# A minibinder against an actinomycete pyridoxamine 5'-phosphate oxidase domain

An arginine projects from a loop of the binding site, offering a partner both a positive charge and a long side chain to lie against. Elsewhere in the site are strands bearing proline and tryptophans, and a largely hydrophobic helix. The target is a pyridoxamine 5'-phosphate oxidase N-terminal domain-containing protein from Actinomycetes.

Target sequence: MTAPEELRAAKYVLLTTFRRDGSAVSTPVWILPAPGDELAIWTGEDTGKIKRIRRDNRVTLAPCTVRGRVLGETVEATARIGSREQTHWAARRILRKYGLIGLSVLAGSLLKNRRLGGVAVFLTL

Starting 64-residue minibinder: SNEEAAFLLFNFGELDYSDEIFDEVLEALKKAKSKKEKKDKLKEIFKKYGGDADDYIDAFVAAQ

This is the structural model for those sequences.
Amino acid sequence: MTAPEELRAAKYVLLTTFRRDGSAVSTPVWILPAPGDELAIWTGEDTGKIKRIRRDNRVTLAPCTVRGRVLGETVEATARIGSREQTHWAARRILRKYGLIGLSVLAGSLLKNRRLGGVAVFLTL
Amino acid sequence: SNEEAAFLLFNFGELDYSDEIFDEVLEALKKAKSKKEKKDKLKEIFKKYGGDADDYIDAFVAAQ
Repeated sequence: MTAPEELRAAKYVLLTTFRRDGSAVSTPVWILPAPGDELAIWTGEDTGKIKRIRRDNRVTLAPCTVRGRVLGETVEATARIGSREQTHWAARRILRKYGLIGLSVLAGSLLKNRRLGGVAVFLTL
Repeated sequence: SNEEAAFLLFNFGELDYSDEIFDEVLEALKKAKSKKEKKDKLKEIFKKYGGDADDYIDAFVAAQ
């Protein structure tokens, strides 16, 4: 299985974004396939990872365990911030695929509060 | 599980990841004896590591 195929099959990936000084910050996130052979995540809008992506859209992805231990090859990707409608699409897909009732309540809170609001990120390998 | 709960705080929260911070969050989730204590411990961790997400933490704990 190729590294992109492995990422498309993964539940969790370790997303690495970069600070201005080039240092890495890594975060385990849910991943799902997106149209056009892209991948997608759904995360909080005002997080450090989103701020870093807006400044520098180069990221890396590796399949990982729920706590972020890497299970496979690290792949370079380009990130872009999704529209409001794309965010709703990603949120619905993640909640349907992985969601529990408690997760839906948390996701609702993220959508009601600008500080905790959700945003989709699309990743091109 | 407490690992899945900790994961959600990283996936949606303002808290950036490290193994050390993940362990600290996990211990807070395991050791807290009440929802109030859980909120207090998590807010302490977020403040220590550069986050300020009181409303997010409140919603997260309420969803537990």

Every structure and every verdict on binding here comes from prediction, not measurement.

The binder's first helix lays F7, N11 and F12 across the target's strands. In the following loop, binder D16 pairs with target R52 and binder Y17 covers target P28, while the second helix meets the loop arginine, target R67. Each variant is built on, and compared with, the best design so far, called the reference.

## 1. N11Q/Y17P

Together, N11Q and Y17P are expected to reduce affinity. Glutamine in helix 1 keeps the hydrogen bond to the target's W42 backbone but loses those to W30 and T43. Proline in the loop still touches target P28, yet gives up tyrosine's packing against S26 and T27 and its bond to the R67 backbone. Either substitution could be responsible.

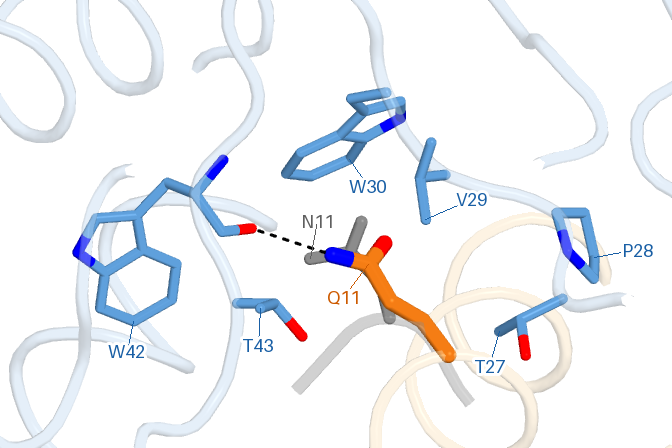
N11Q beside target W30, W42 and T43, with the old side chain gray, the new one orange and target residues blue. Here and below, any dashes link polar atoms that lie close in one sampled model; the description keeps to bonds found in a majority of the models.

## 2. F7W/A59L

The F7W/A59L variant is less likely to bind, by the model. Tryptophan occupies phenylalanine's patch of target Y12, P28, V29, W30 and V66 and adds a hydrogen bond to the P28 backbone, while leucine in helix 4 reaches target G108. Binder N11 and F12, however, lose contact with target W30. The larger ring may disturb its neighbours, though its effect is not isolated.

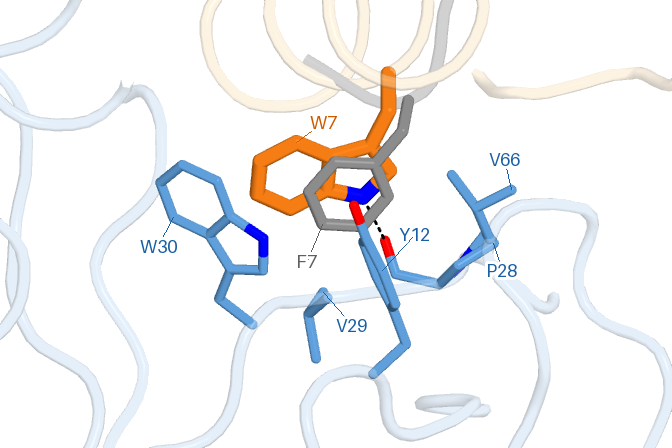
F7W among target Y12, P28, V29, W30 and V66.

## 3. F12Q

F12Q is expected to reduce affinity. Glutamine stays against target W42 and T43 and reaches V105, but contact with W30 and L110 disappears, as does the backbone hydrogen bond with G44. A flexible polar amide probably covers this largely nonpolar surface less well than a ring.

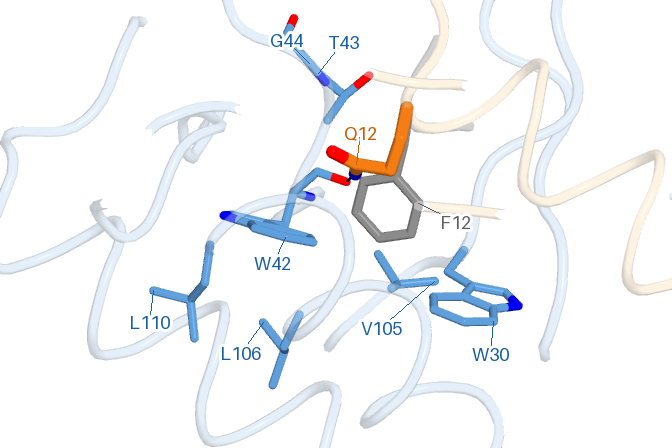
F12Q with target W30, W42, T43, V105 and L110.

## 4. D23N/D58E

With D23N/D58E, the design is more likely to bind, by the model. In helix 2, a salt bridge to target R67 becomes a hydrogen bond; position 58 in helix 4 has no lasting contact either way. Binder N11 gains a backbone hydrogen bond with target G44, which may reflect better seating of helix 1. Neither substitution can be credited alone, and both enter the reference.

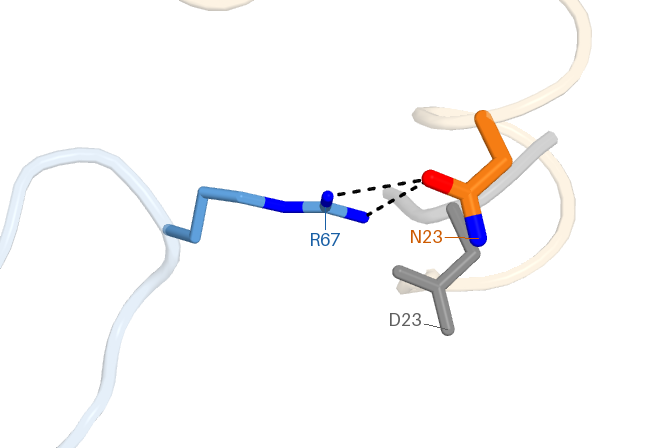
D23N next to target R67.

## 5. Y17L

Y17L is expected to reduce affinity sharply. Leucine rests on target P28, R67 and G68, but loses tyrosine's contact with T27 and its hydrogen bond to the R67 backbone. The adjacent salt bridge from binder D16 to target R52 also goes, suggesting that tyrosine's reach and hydroxyl help position the whole loop.

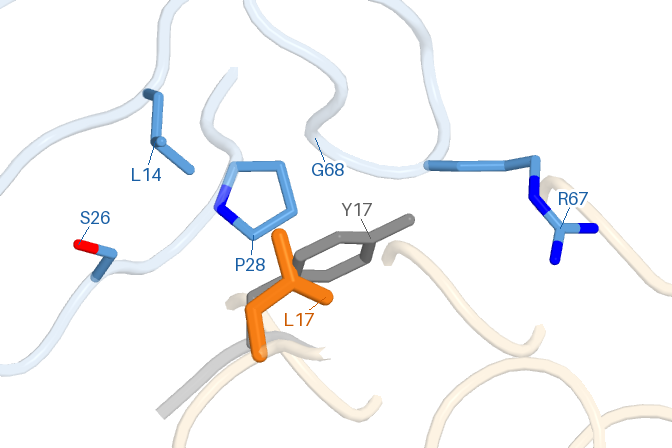
Y17L near target P28, R67 and G68, with the old binder laid onto the new pose.

## 6. Y56L

Y56L leaves predicted affinity about unchanged, and the reference stands. Tyrosine in helix 4 lies against target L110 and L116 and hydrogen-bonds to the L116 backbone, whereas leucine only grazes them. These contacts appear dispensable.

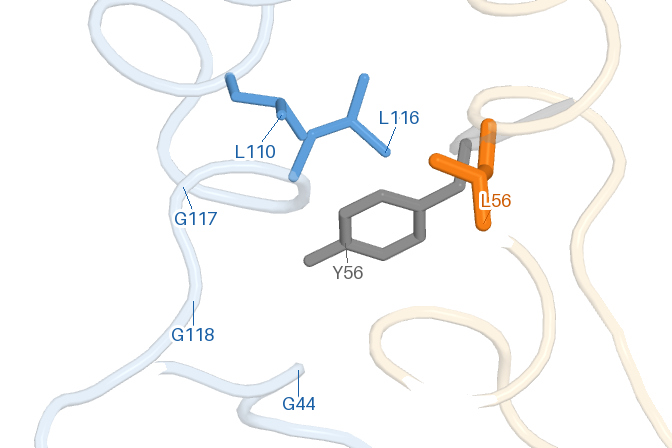
Y56L beside target L110 and L116.

## 7. N11M

By the model, N11M makes binding less likely. Asparagine hydrogen-bonds to target T43 and to the backbones of W42 and G44. Methionine settles against target V29 and W30 in a shifted pose, retaining only its own backbone's bonds to T43 and K49. Added hydrophobic contact seems a poor exchange for that polar network.

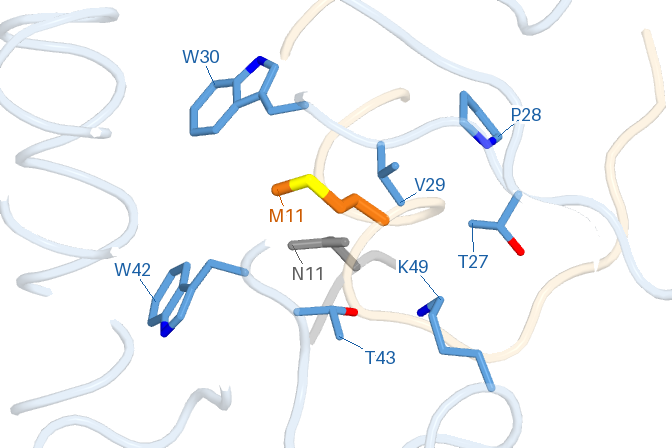
N11M among target V29, W30, W42, T43 and K49.

## 8. G13A

G13A is expected to reduce affinity. Both residues merely brush target T47, so direct contacts do not explain the result. Just past helix 1, glycine may permit a backbone turn that alanine resists.

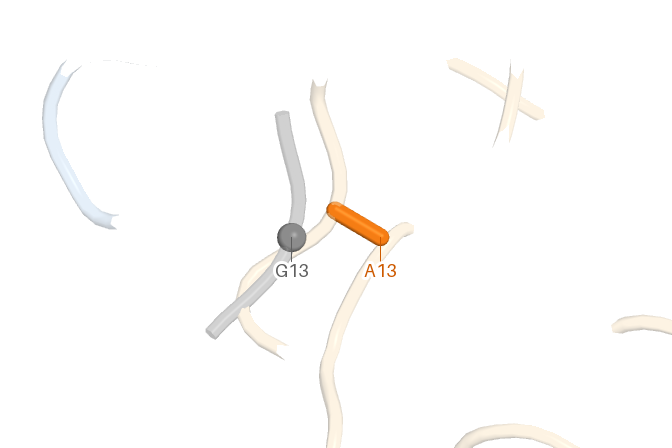
G13A, with no target residue near enough to draw.

## 9. N11M/D55E

Combining N11M with D55E gives a design less likely to bind, by the model. Methionine touches target W30 and again lacks the bonds to W42 and G44. In helix 4, position 55 trades contact with target L116 for K112. Since N11M is unfavorable alone, it plausibly accounts for the decline.

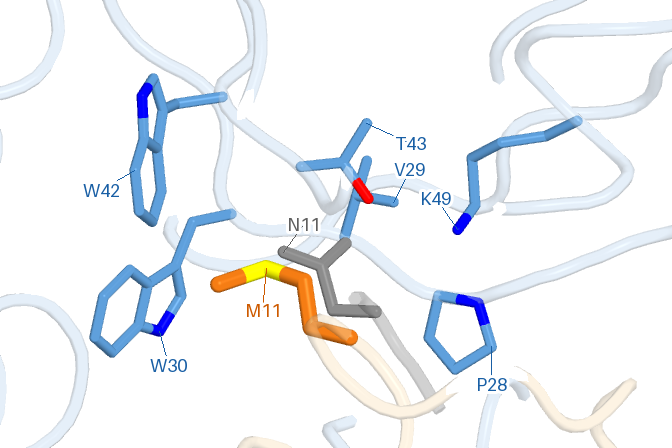
N11M with target W30, W42 and T43.

## 10. L26Q/Y56F

Reduced affinity is expected from L26Q/Y56F. Position 26 in helix 2 only skims target R67 before and after, while phenylalanine loses tyrosine's hold on target L110 and L116. Y56L weakened those contacts without evident cost, so glutamine may be unsettling the binder's own packing, although the pair leaves this unresolved.

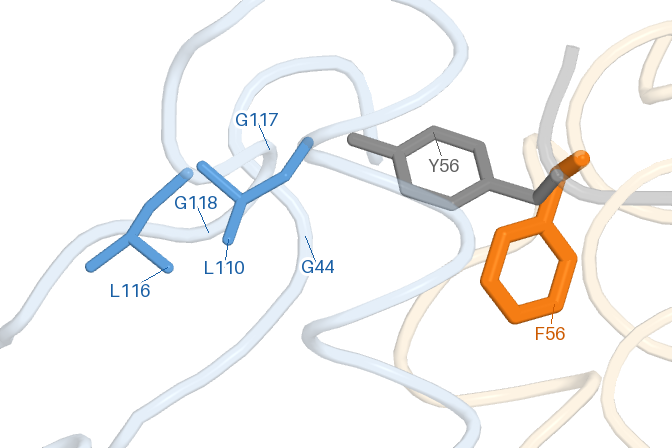
Y56F near target L110 and L116.

## 11. D16W

D16W is far less likely to bind, by the model. The loop aspartate sits against target V25 and forms a salt bridge with R52. The variant cannot be placed reliably, so its contacts are unknown; lost charge pairing and excess bulk are both plausible causes.

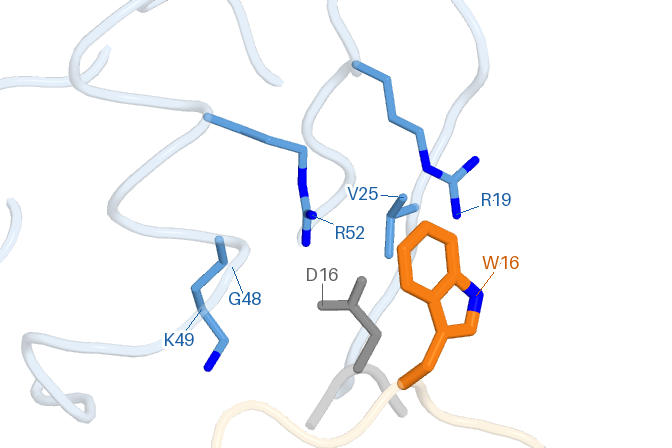
D16W laid onto the earlier design's pose, near target V25, K49 and R52.

## 12. F7R/F12V

The pair F7R/F12V is expected to reduce affinity greatly. In the reference, binder F7 covers the patch around target P28 and W30, and binder F12 lies on target W42. No dependable bound arrangement emerges for the variant. Putting a charge at one position and a small side chain at the other probably strips helix 1 of its hydrophobic footing.

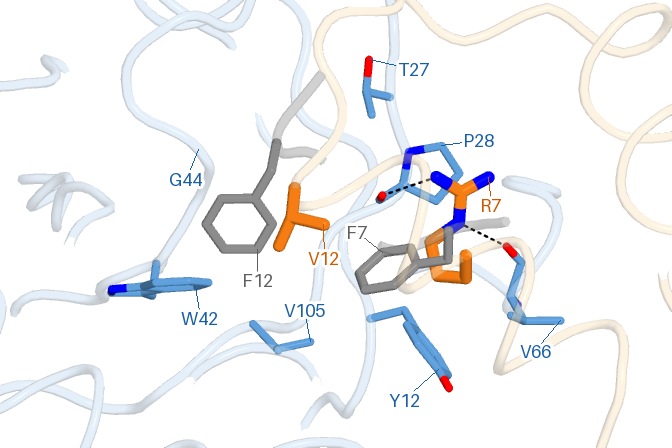
F7R and F12V with target Y12, P28, W42, V66 and V105.

## 13. N11Q/F22Y

N11Q/F22Y is about as likely to bind as the reference, by the model, and is not retained. Although the pose moves, glutamine maintains hydrogen bonds with target W42, T43, G44 and K49. Tyrosine in helix 2 leans on target R67 as phenylalanine did. An amide at position 11 thus seems acceptable in either length here, which casts suspicion on Y17P in variant 1.

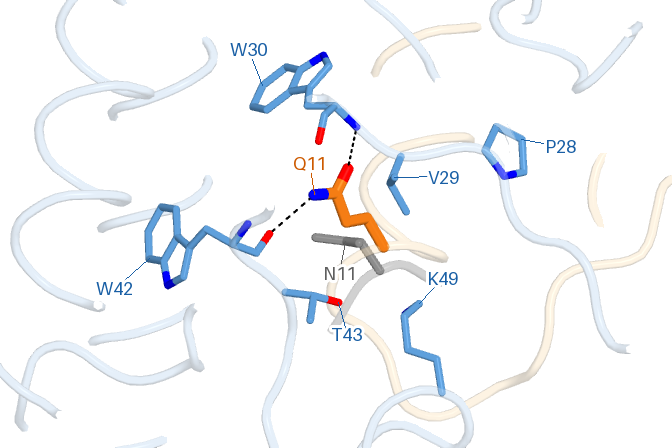
N11Q among target V29, W30, W42, T43 and K49.

## 14. I21K

I21K is expected to enhance affinity, and it joins the reference. Neither residue at this helix 2 position makes lasting contact with the target, so the benefit is presumably indirect. Binder L8 now meets target I101 and V105, and binder F12 also reaches V105, while some helix 4 contacts lapse. Lysine may suit the binder's acidic surroundings, but the contacts do not establish why.

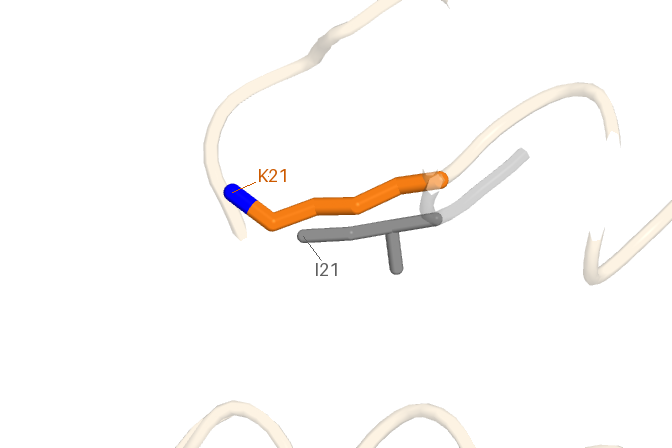
I21K, with no target residue within drawing range.

## 15. D55E

D55E is expected to have little effect on affinity and is not carried forward. Both acids lie against target L111 and K112, so the extra methylene seems immaterial. This fits methionine being the liability in variant 9.

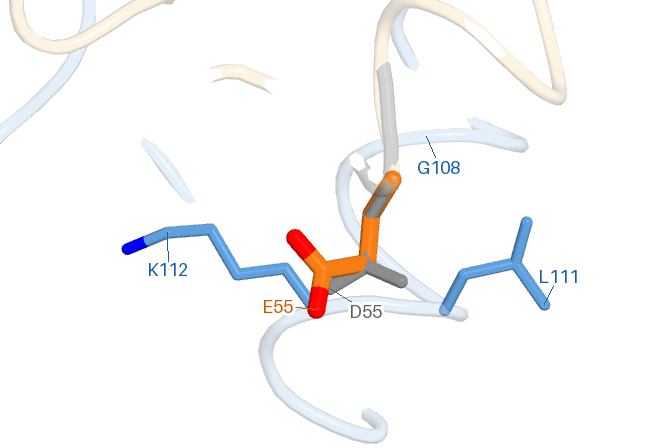
D55E beside target G108, L111 and K112.

## 16. E14G

The model finds E14G less likely to bind. The loop glutamate sits close to the like charge of target D46 but also forms a salt bridge with target K112; glycine scarcely reaches D46 and T47. Losing the bridge, or loosening the loop, may outweigh any relief from repulsion.

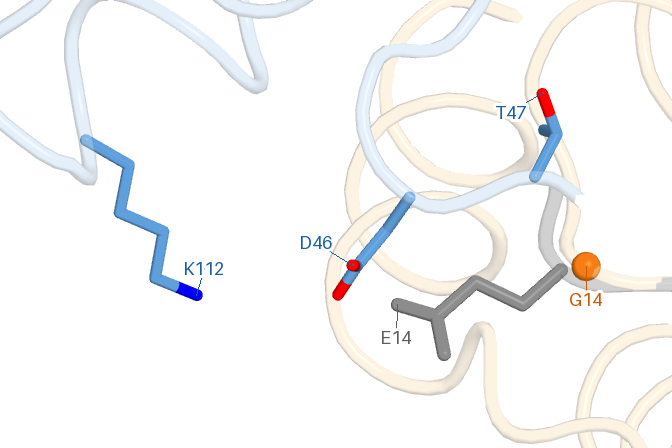
E14G with target D46, T47 and K112.

## 17. A5G/D19F

A5G/D19F is expected to enhance affinity and becomes the reference. Glycine in helix 1 faintly touches target I101, where alanine had no persistent contact. Phenylalanine in helix 2 surrenders aspartate's salt bridge and only grazes target R67, which now pairs with binder E3. That exchange of partners may help, but the contacts neither clearly explain the gain nor assign it to one substitution.

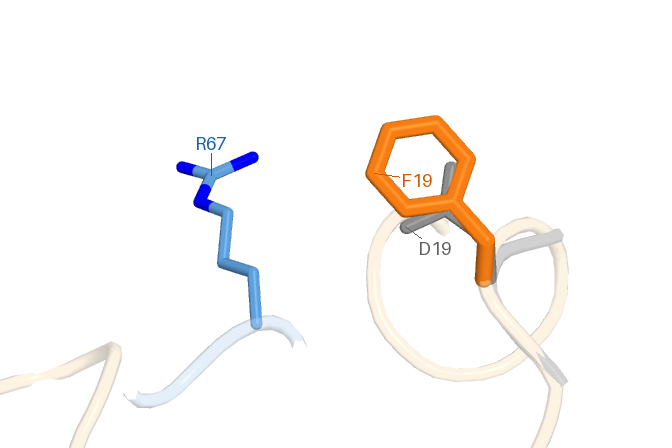
D19F next to target R67.

## 18. F12L/D55F

With F12L/D55F, binding is much less likely, by the model. Leucine retains target W42 and V105 but loses T43 and G44. Phenylalanine at position 55 keeps target K112 and lets go of L111. Both positions lose coverage, and this variant alone cannot separate their effects.

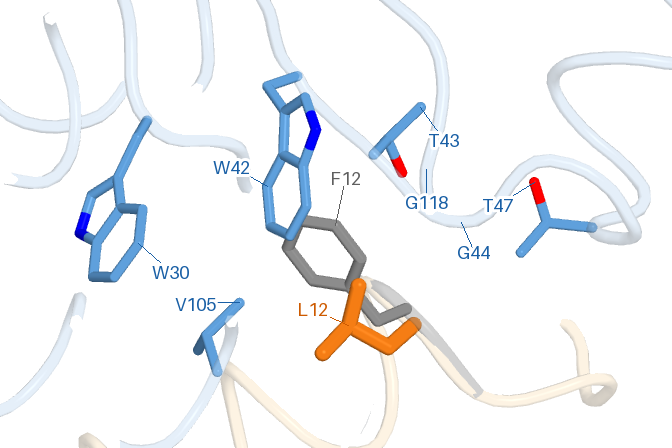
F12L among target W42, T43, G44 and V105.

## 19. F12L

On its own, F12L is expected to reduce affinity steeply, so it could suffice to explain the preceding result. Leucine touches target W42, T43 and V105, losing only G44. That is a modest change for so large a penalty, suggesting that the flat aromatic face supplies a fit that hydrophobicity alone cannot.

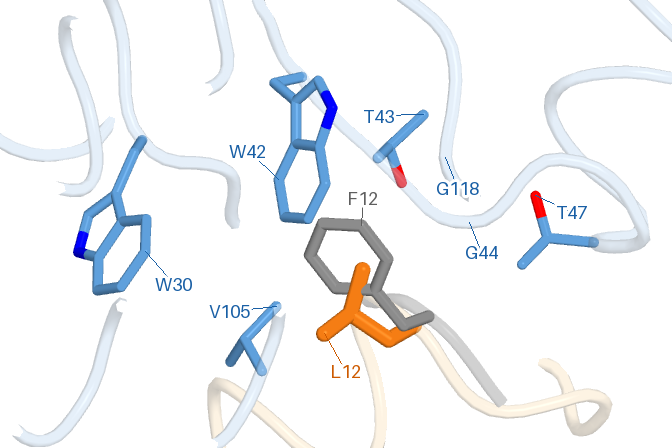
F12L with target W30, W42, T43, G44 and V105.

## What the target asks of a binder

The best design overall is variant 17, which carries A5G/D19F/I21K/D23N/D58E. By the model, it is far more likely to bind than the starting design, and its interface is confidently predicted.

Final sequence: SNEEGAFLLFNFGELDYSFEKFNEVLEALKKAKSKKEKKDKLKEIFKKYGGDADDYIEAFVAAQ

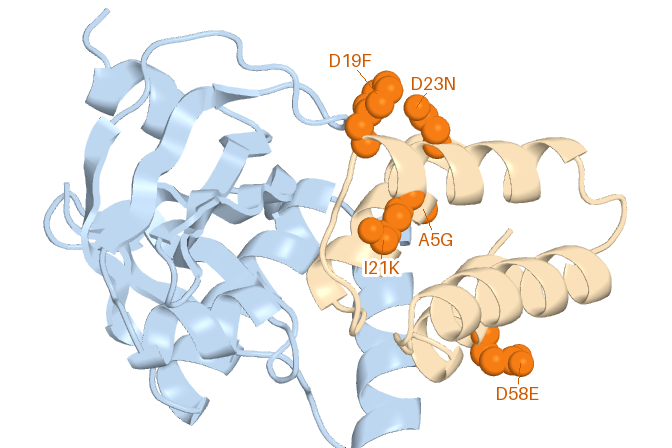
The final complex, with the target pale blue, the binder pale orange and side chains that differ from the start as orange spheres.

The predictions favor keeping the central contacts of helix 1 and its loop. Binder F7 covers the hydrophobic patch around target P28 and W30, and binder F12 sets a ring against target W42 and V105. Between them, position 11 is best served by an amide that can hydrogen-bond to exposed target backbone. In the loop, the favored residues are glycine at 13, glutamate at 14, aspartate at 16 facing target R52, and tyrosine at 17 spanning target P28 and the R67 backbone.

The predicted gains come from substitutions outside this core. Each involves making helix 2 less negative, although only I21K is tested alone, and target R67 appears not to need an acidic partner on that helix. Helix 4 tolerates glutamate at 55 and leucine at 56.

The predictions argue against methionine at 11 and aliphatic or polar replacements for F12, and most strongly against leucine at 12 or 17 and tryptophan at 16. Tryptophan and arginine at 7 also merit caution, though each appears only alongside another substitution.